The target is a hemerythrin-like domain-containing protein from Actinomycetes.

Target sequence: MCEYCGCRSIDLIGRFSEEHYSVVDRLGDFGRAVATGDLDKVGHSGTELANLLWPHTKAEEAGLFHEMRKDPDFAPTIDSLCDEHASLDEQLERIIDGDLAEYPAFERALRNHIDHEENGLFPAAAVGIDGPTWETINQLTHDFDHAEGIDHSHDGQHGEGLGERAHPTPHHP

Starting minibinder sequence: SEEENKEFLRALRKITKKLIKKFLEKHGGKGDSEKVRRLRKLLDQDDIDDEKFQEIIRAFRELIA

Here is the predicted structure of the unmutated complex.
Amino acid sequence: MCEYCGCRSIDLIGRFSEEHYSVVDRLGDFGRAVATGDLDKVGHSGTELANLLWPHTKAEEAGLFHEMRKDPDFAPTIDSLCDEHASLDEQLERIIDGDLAEYPAFERALRNHIDHEENGLFPAAAVGIDGPTWETINQLTHDFDHAEGIDHSHDGQHGEGLGERAHPTPHHP
Amino acid sequence: SEEENKEFLRALRKITKKLIKKFLEKHGGKGDSEKVRRLRKLLDQDDIDDEKFQEIIRAFRELIA
């Protein structure tokens, strides 16, 4: 019998899953921009995708991955997912920089990564993480969100279910 | 690749099933005996596809609700 109240921990998985929908929507916009061959459109759309993807993947790493990596059964899988995050960031940068032929491989990699989380990791987390650990995960995720100025309210007008950044992006146009 | 994606999911699902079995070893005598029996039957399956895995997760979450 589960003594843990999992409402907040379920909300975090729900948040990350909802963020996946937003990322996939932006991926579609990015793909349409790539199809035009217009490098200004690709740069704009790719940057919008990066601005959704980076806060999402870093929030996952700050709490959920950090805590799950402590279990030796999960550590290799978590390391693989972190490698996927890094590889996706690098591919996206190259496409934004003009390597448009990489888009089909990037799309496949991003969709596969989301599948790994939705159909593999999130069920494992829902089964394997106890209440005190969920409290730690939620706090670490909250701390990351606040350090980056992210508001994860679902009724926000910007970013549909994603947080609002308070500080500027790391690059200058 | 599609094969690498399937292998990733299989590995993670094997770990998840192991965790459910450990839970049942520790707590299975205290839960609803019908729900426990159903979950054990689902866990005995080999070659779990997406639908079967989701059924296992749903059955587990119903047990601990």
């Amino acid at each position: 019998m589960c003594e843990y109240c999992g409402c907040r921990s379920i909300d975090l998985i729900g948040r990350f899953s909802e963020e996946h929908y937003s990322v996939v929507d932006r991926l579609g916009d990015f793909g349409r921009a790539v199809a035009t061959g217009d490098l200004d459109k690709v740069g704009h759309s790719g940057t919008e995708l990066a601005n959704l993807l980076w806060p999402h993947t870093k929030a996952e790493e700050a709490g959920l991955f950090h805590e799950m990596r402590k279990d030796p059964d999960f550590a290799p899988t978590i390391d693989s997912l972190c490698d996927e995050h890094a590889s996706l960031d690098e591919q996206l940068e190259r496409i934004i920089d003009g390597d448009l032929a990489e888009y089909p491989a990037f799309e496949r990699a991003l969709r596969n990564h989301i599948d790994h989380e939705e159909n593999g990791l999130f069920p494992a987390a829902a089964v394997g993480i106890d209440g005190p650990t969920w409290e730690t995960i939620n706090q670490l995720t909250h701390d990351f969100d606040h350090a980056e100025g992210i508001d994860h309210s679902h009724d926000g007008q910007h970013g549909e279910g994603l947080g609002e950044r308070a500080h500027p992006t790391p690059h200058h146009p | 690749s599609e094969e690498e994606n399937k292998e990733f999911l299989r590995a993670l699902r094997k770990i998840t099933k192991k965790l459910i079995k450990k839970f049942l070893e520790k707590h299975g005598g205290k839960g609803d005996s019908e729900k426990v029996r159903r979950l054990r039957k689902l866990l005995d399956q080999d070659d779990i596809d997406d639908e079967k895995f989701q059924e296992i997760i749903r059955a587990f979450r119903e047990l601990i609700a």

Binding was never measured; every structure and outcome here is a computed prediction.

## Mutant 1: N5L+L12Y

In the binder's first helix, Asn5 hydrogen-bonded to target Asp115 and His116, while Leu12 sat against target Phe74, Thr77, Gly120, Leu121 and Ala124. The mutant was a large predicted loss. It had no reliable pose to inspect, though tyrosine may have crowded a mostly nonpolar pocket.

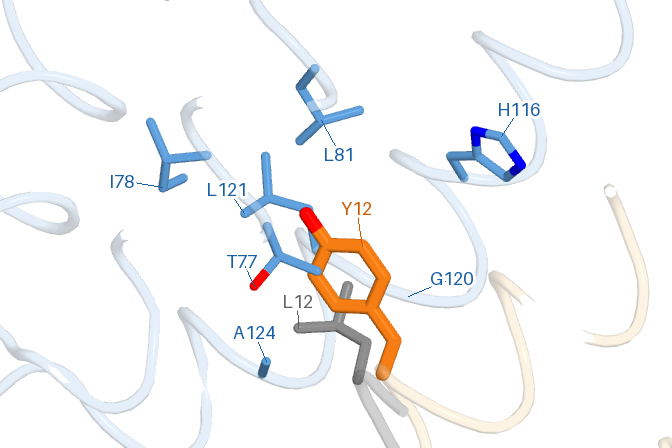
L12Y near target Thr77, Leu121 and Ala124, with the old side chain gray, the new one orange and target residues blue. Here and below, any dashes link polar atoms that lie close in one sampled model; the description keeps to bonds found in a majority of the models.

## Mutant 2: F8L+F53L

Phe8 lay against target Thr77, Leu81 and His116, and Phe53, in the third helix, against target Pro123. This pair was predicted to bind more weakly. Leu8 kept those partners and added target Ser80, but Leu53 lost steady contact, so the shorter reach at 53 may have mattered.

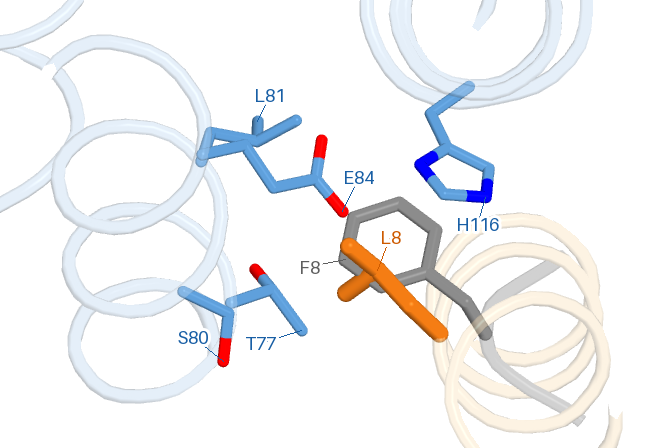
F8L near target Thr77, Leu81 and His116.

## Mutant 3: F8A+K18Y

These mutations replaced the ring against target Leu81 and His116, and the lysine salt-bridged to target Asp73. Predicted binding became much weaker. No dependable complex emerged, and either the lost bulk or the lost charge could have been responsible.

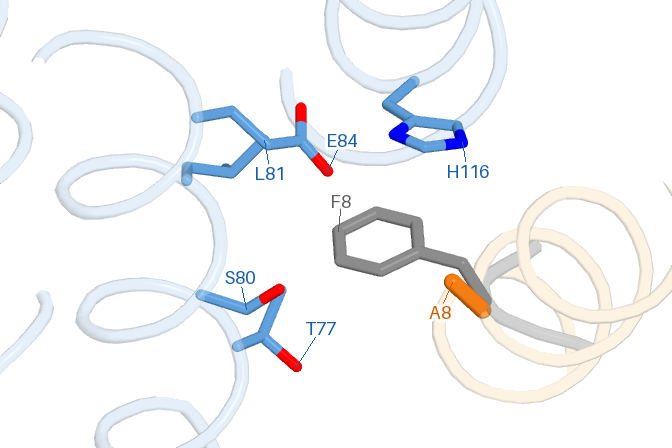
F8A near target Leu81 and His116.

## Mutant 4: T16S+R61E

Thr16 touched target Ala124 and Val127, while Arg61 only grazed target Ile10. A predicted loss followed. Ser16 made only faint contact, Glu61 made none that held, and binder Arg13 lost its hydrogen bond. Threonine's methyl group may have helped fill this nonpolar spot.

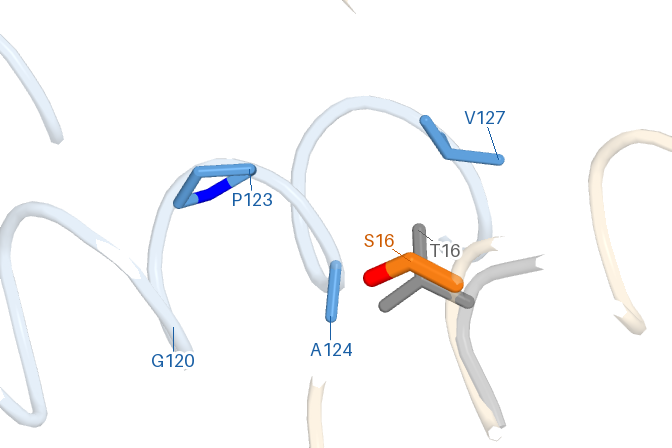
T16S near target Ala124 and Val127.

## Mutant 5: L12N+I15Q

Leu12 and Ile15 both contacted target Phe74, with Ile15 also meeting target Asp73. The result was a large predicted loss. The pose was uncertain, but two polar amides were probably poor cover for an aromatic ring.

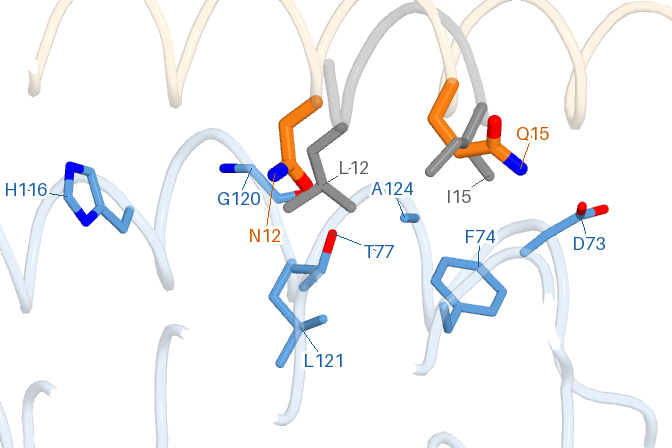
L12N+I15Q near target Asp73, Phe74 and Leu121.

## Mutant 6: R61Y

Arg61, near the binder's C-terminus, just brushed target Ile10. Predicted binding was essentially unchanged, and the parent stayed. Tyr61 rested on target Ala126, apparently too peripheral a contact to matter.

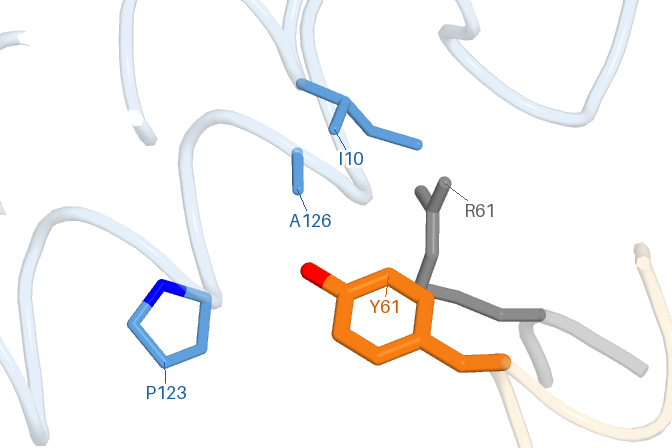
R61Y near target Ile10 and Ala126.

## Mutant 7: R13S

Arg13 hydrogen-bonded to the backbone of target Asn119. With serine there, the binder was predicted to bind more weakly. Ser13 had no lasting contact, presumably being too short to reach, and binder Ile15 slipped off target Asp73.

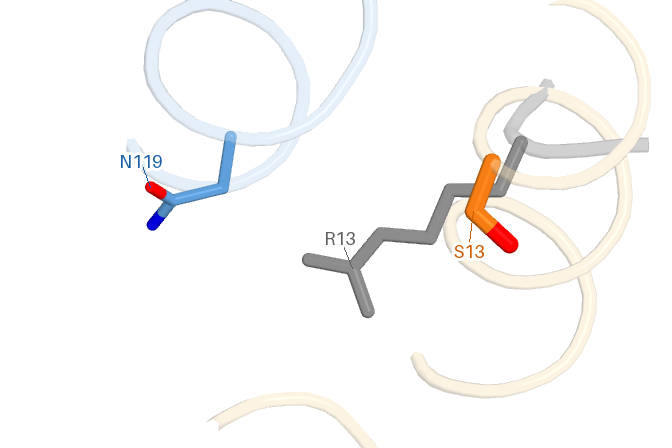
R13S near target Asn119.

## Mutant 8: F8Q

Phe8 spanned target Thr77, Leu81 and His116. Changing it alone gave a predicted loss. Gln8 kept His116 and hydrogen-bonded to target Ser80, but left Thr77 and Leu81. The new bond seemingly could not repay the lost nonpolar packing.

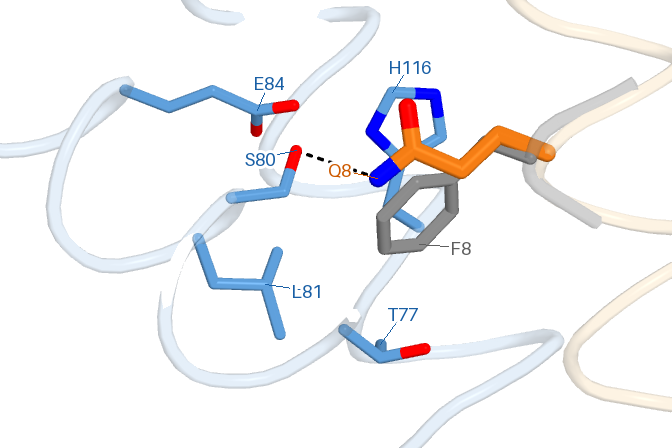
F8Q near target Ser80, Leu81 and His116.

## Mutant 9: N5S+I57M

Asn5 bonded to target Asp115 and His116, and Ile57 leaned on target Pro123. The mutant was predicted to bind more tightly and became the parent. Ser5 hydrogen-bonded to His116 and nestled against it, while Met57 kept Pro123. Binder Phe8 and Leu19 gained target Ser80 and Gly128, respectively, though Thr16 left target Val127. The helices may have settled better, but neither mutation could be credited alone.

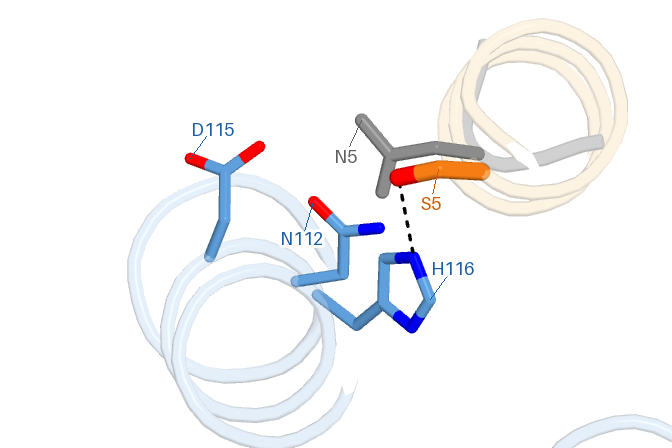
N5S near target Asp115 and His116.

## Mutant 10: D50Q

Asp50, in the third helix, had no stable contact with the target. Glutamine brought a predicted gain and was carried forward. It lay against target Asn119 and hydrogen-bonded to its backbone, while binder His27 picked up target Tyr4. A longer side chain able to donate a hydrogen bond probably suited the site, and shedding a negative charge may have helped against this acidic target.

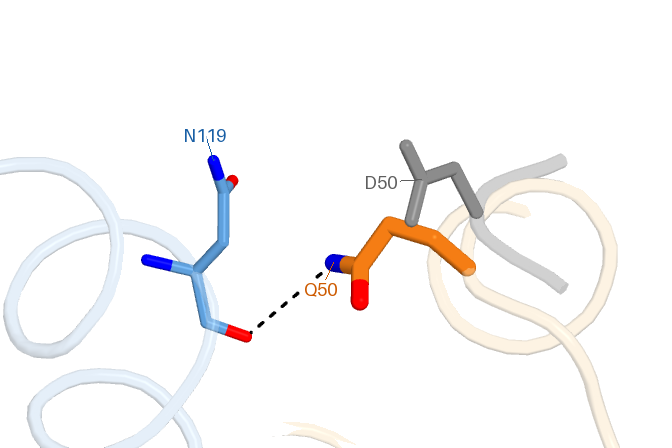
D50Q near target Asn119.

## Mutant 11: R61N

In the new parent, Arg61 had no consistent partner on the target. The mutation made no real predicted difference and was not kept. Asn61 skimmed target Tyr4, Cys5 and Gly6. Binder Phe23 and His27 left Tyr4, and Gln50 lost its hydrogen bond, so the contacts did not explain the even result.

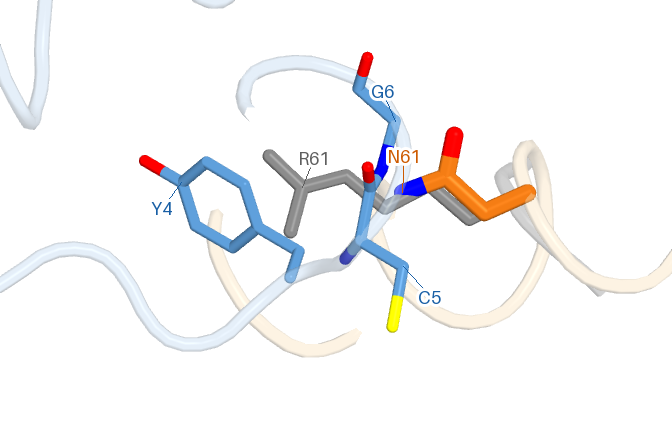
R61N near target Tyr4, Cys5 and Gly6.

## Mutant 12: T16A+K18M

Thr16 rested on target Ala124, and Lys18 paired with target Asp73. This mutant was predicted to bind far more weakly. Ala16 still touched Ala124, whereas uncharged Met18 hardly reached Asp73. The broken salt bridge was the likelier cause, though it was not tested alone.

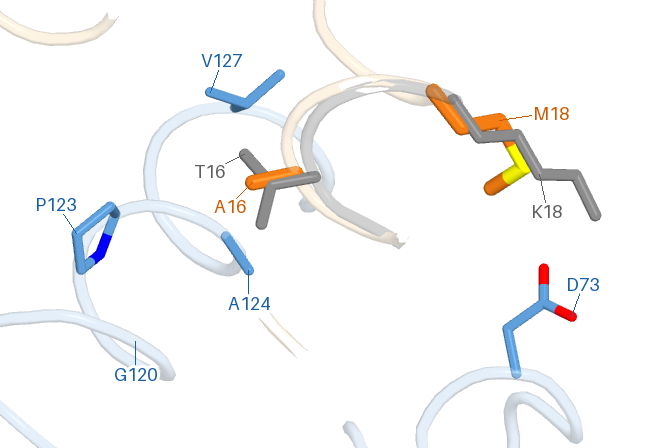
T16A+K18M near target Asp73 and Ala124.

## Mutant 13: F8N+M57I

Phe8 covered target Thr77, Ser80, Leu81 and His116, while Met57 by now touched target Pro123 and Val127. A large predicted loss resulted. No trustworthy pose was found. Since the starting design had docked with Ile57, suspicion fell mainly on the small, polar Asn8.

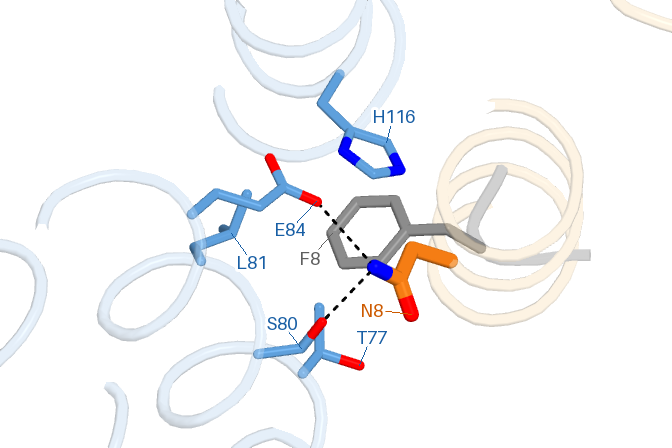
F8N near target Thr77, Leu81 and His116.

## Mutant 14: L12F+L19F

Leu12 filled the space between target Phe74, Thr77, Gly120 and Leu121, and Leu19 touched target Phe74 and Gly128. Together the mutations gave a predicted loss. Both rings kept those partners, and Phe12 added target Leu81 and Ala124, but binder His27 left target Tyr4. The added bulk may have pushed the helix out of position.

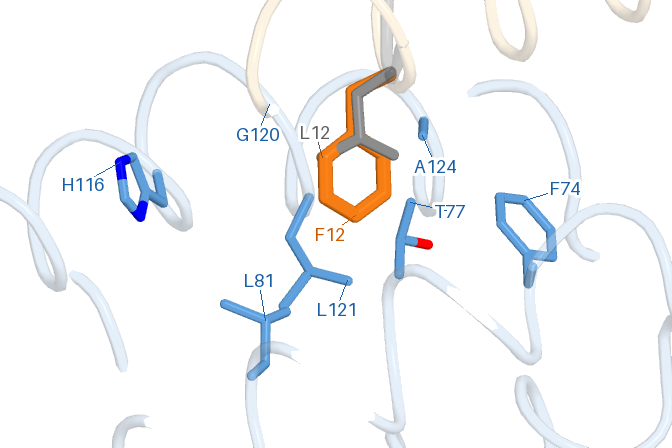
L12F near target Phe74, Leu81 and Leu121.

## Mutant 15: S5H+L19K

Ser5 bonded to target His116, and Leu19 sat on target Phe74 and Gly128. Predicted binding stayed about level, so the parent was retained. His5 hydrogen-bonded to target Asp115 and His116, and Lys19 formed salt bridges with target Asp71 and Asp73. The cost of stripping water from these polar groups may have offset the new bonds, or the mutations may have cancelled.

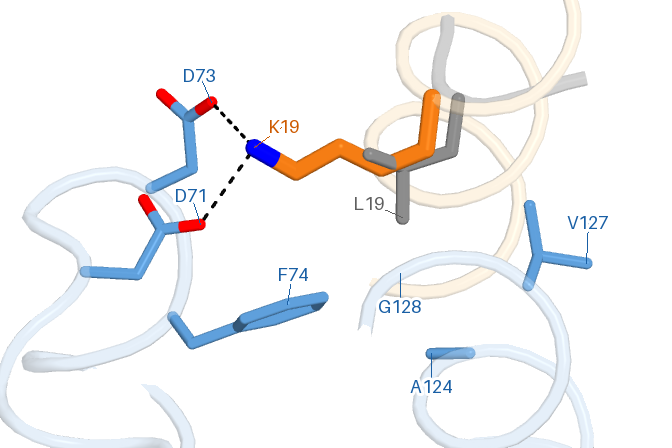
L19K near target Asp71, Asp73 and Phe74.

## Mutant 16: I15A+Q50N

Ile15 contacted target Phe74, and Gln50 bonded to the backbone of target Asn119. The prediction was for much weaker binding. Ala15 still met Phe74, but with less surface to offer. Asn50, one carbon shorter than glutamine, lost the hydrogen bond, and binder Leu9 also left Asn119. Length plausibly mattered at both positions.

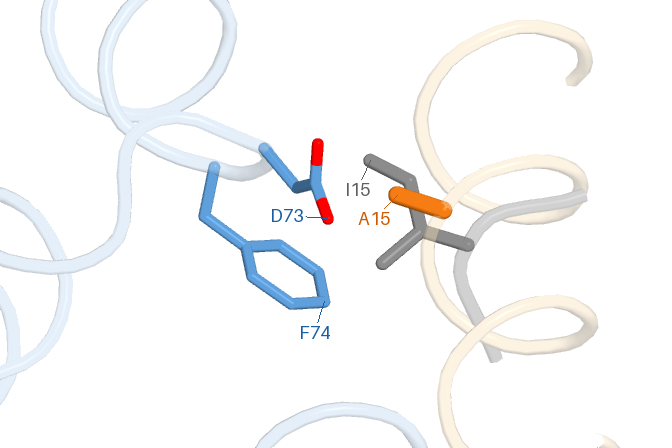
I15A near target Asp73 and Phe74.

## Mutant 17: S5A+F23M

Ser5 hydrogen-bonded to target His116, and Phe23 lay against target Tyr4. The pair produced a large predicted loss. Ala5 bonded to His116 only through backbone, and Met23 left Tyr4, merely grazing target Val127. The missing hydroxyl, the missing ring or both may have been to blame.

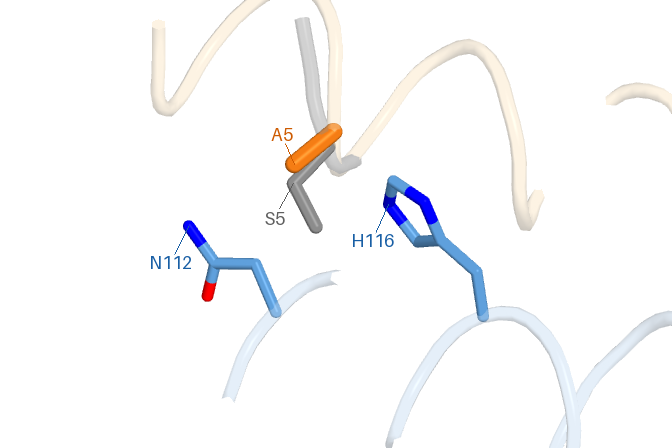
S5A near target Asn112 and His116.

## Mutant 18: L19I

Leu19 bordered target Phe74 and Gly128. Its isomer was predicted to bind about as well and was not adopted. Ile19 added target Val127, but binder Ile20 lost that contact, and Phe23 and His27 came off target Tyr4. Packing seemed to be redistributed with little net effect.

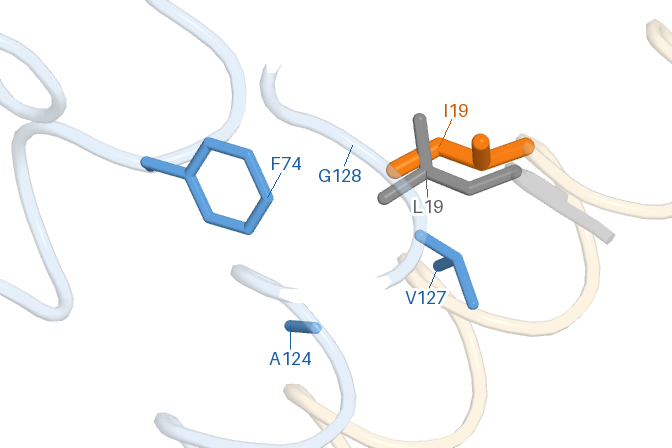
L19I near target Phe74, Val127 and Gly128.

## Mutant 19: L19K+F60Y

Leu19 touched target Phe74 and Gly128, while Phe60 rested on target Val127. This combination was a predicted gain and became the parent. Lys19 bridged target Asp71 and Asp73 while staying against Phe74, and Tyr60 kept Val127. Lysine's nonpolar stem and charged tip appeared to suit this mixed surface. However, L19K had brought no predicted gain alongside S5H, so it could not be given sole credit.

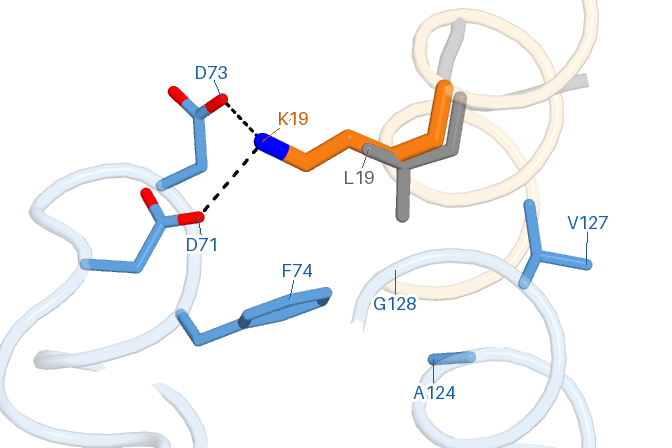
L19K near target Asp71, Asp73 and Phe74.

## The design and its target

The best design was mutant 19, carrying N5S+L19K+D50Q+I57M+F60Y. It had a confidently modelled interface and was predicted to bind far more tightly than the starting design.

Final sequence: SEEESKEFLRALRKITKKKIKKFLEKHGGKGDSEKVRRLRKLLDQDDIDQEKFQEIMRAYRELIA

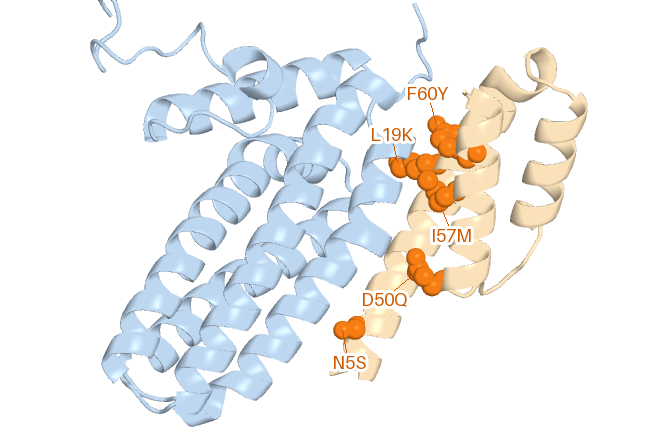
The final complex, with the target pale blue, the binder pale orange and side chains that differ from the start as orange spheres.

The predictions favored a nonpolar face on the binder's first helix: phenylalanine at 8 over target Leu81 and His116, leucine at 12 by target Phe74 and Leu121, isoleucine at 15 on Phe74, and threonine at 16 by target Ala124. In the third helix, Phe53, Met57 and Tyr60 covered target Pro123 and Val127, while Phe23 and His27 of the first helix met target Tyr4.

Around that core, they favored lysines at 18 and 19 facing target Asp71 and Asp73, serine or histidine at 5 bonding to target His116, and glutamine at 50 reaching the backbone of target Asn119. Arginine beat serine at 13, although its hydrogen bond was absent from the final interface. Position 61 tolerated tyrosine and asparagine.

The changes to avoid, according to the predictions, were small or polar residues at 8, aromatic or polar ones at 12, shorter side chains at 15, 16 and 50, and removal of the charge at 18 or the rings at 23 and 53. Most of these were tested only in pairs, so the firmest single-position lessons were to keep Phe8 and Arg13 and to prefer glutamine over aspartate at 50.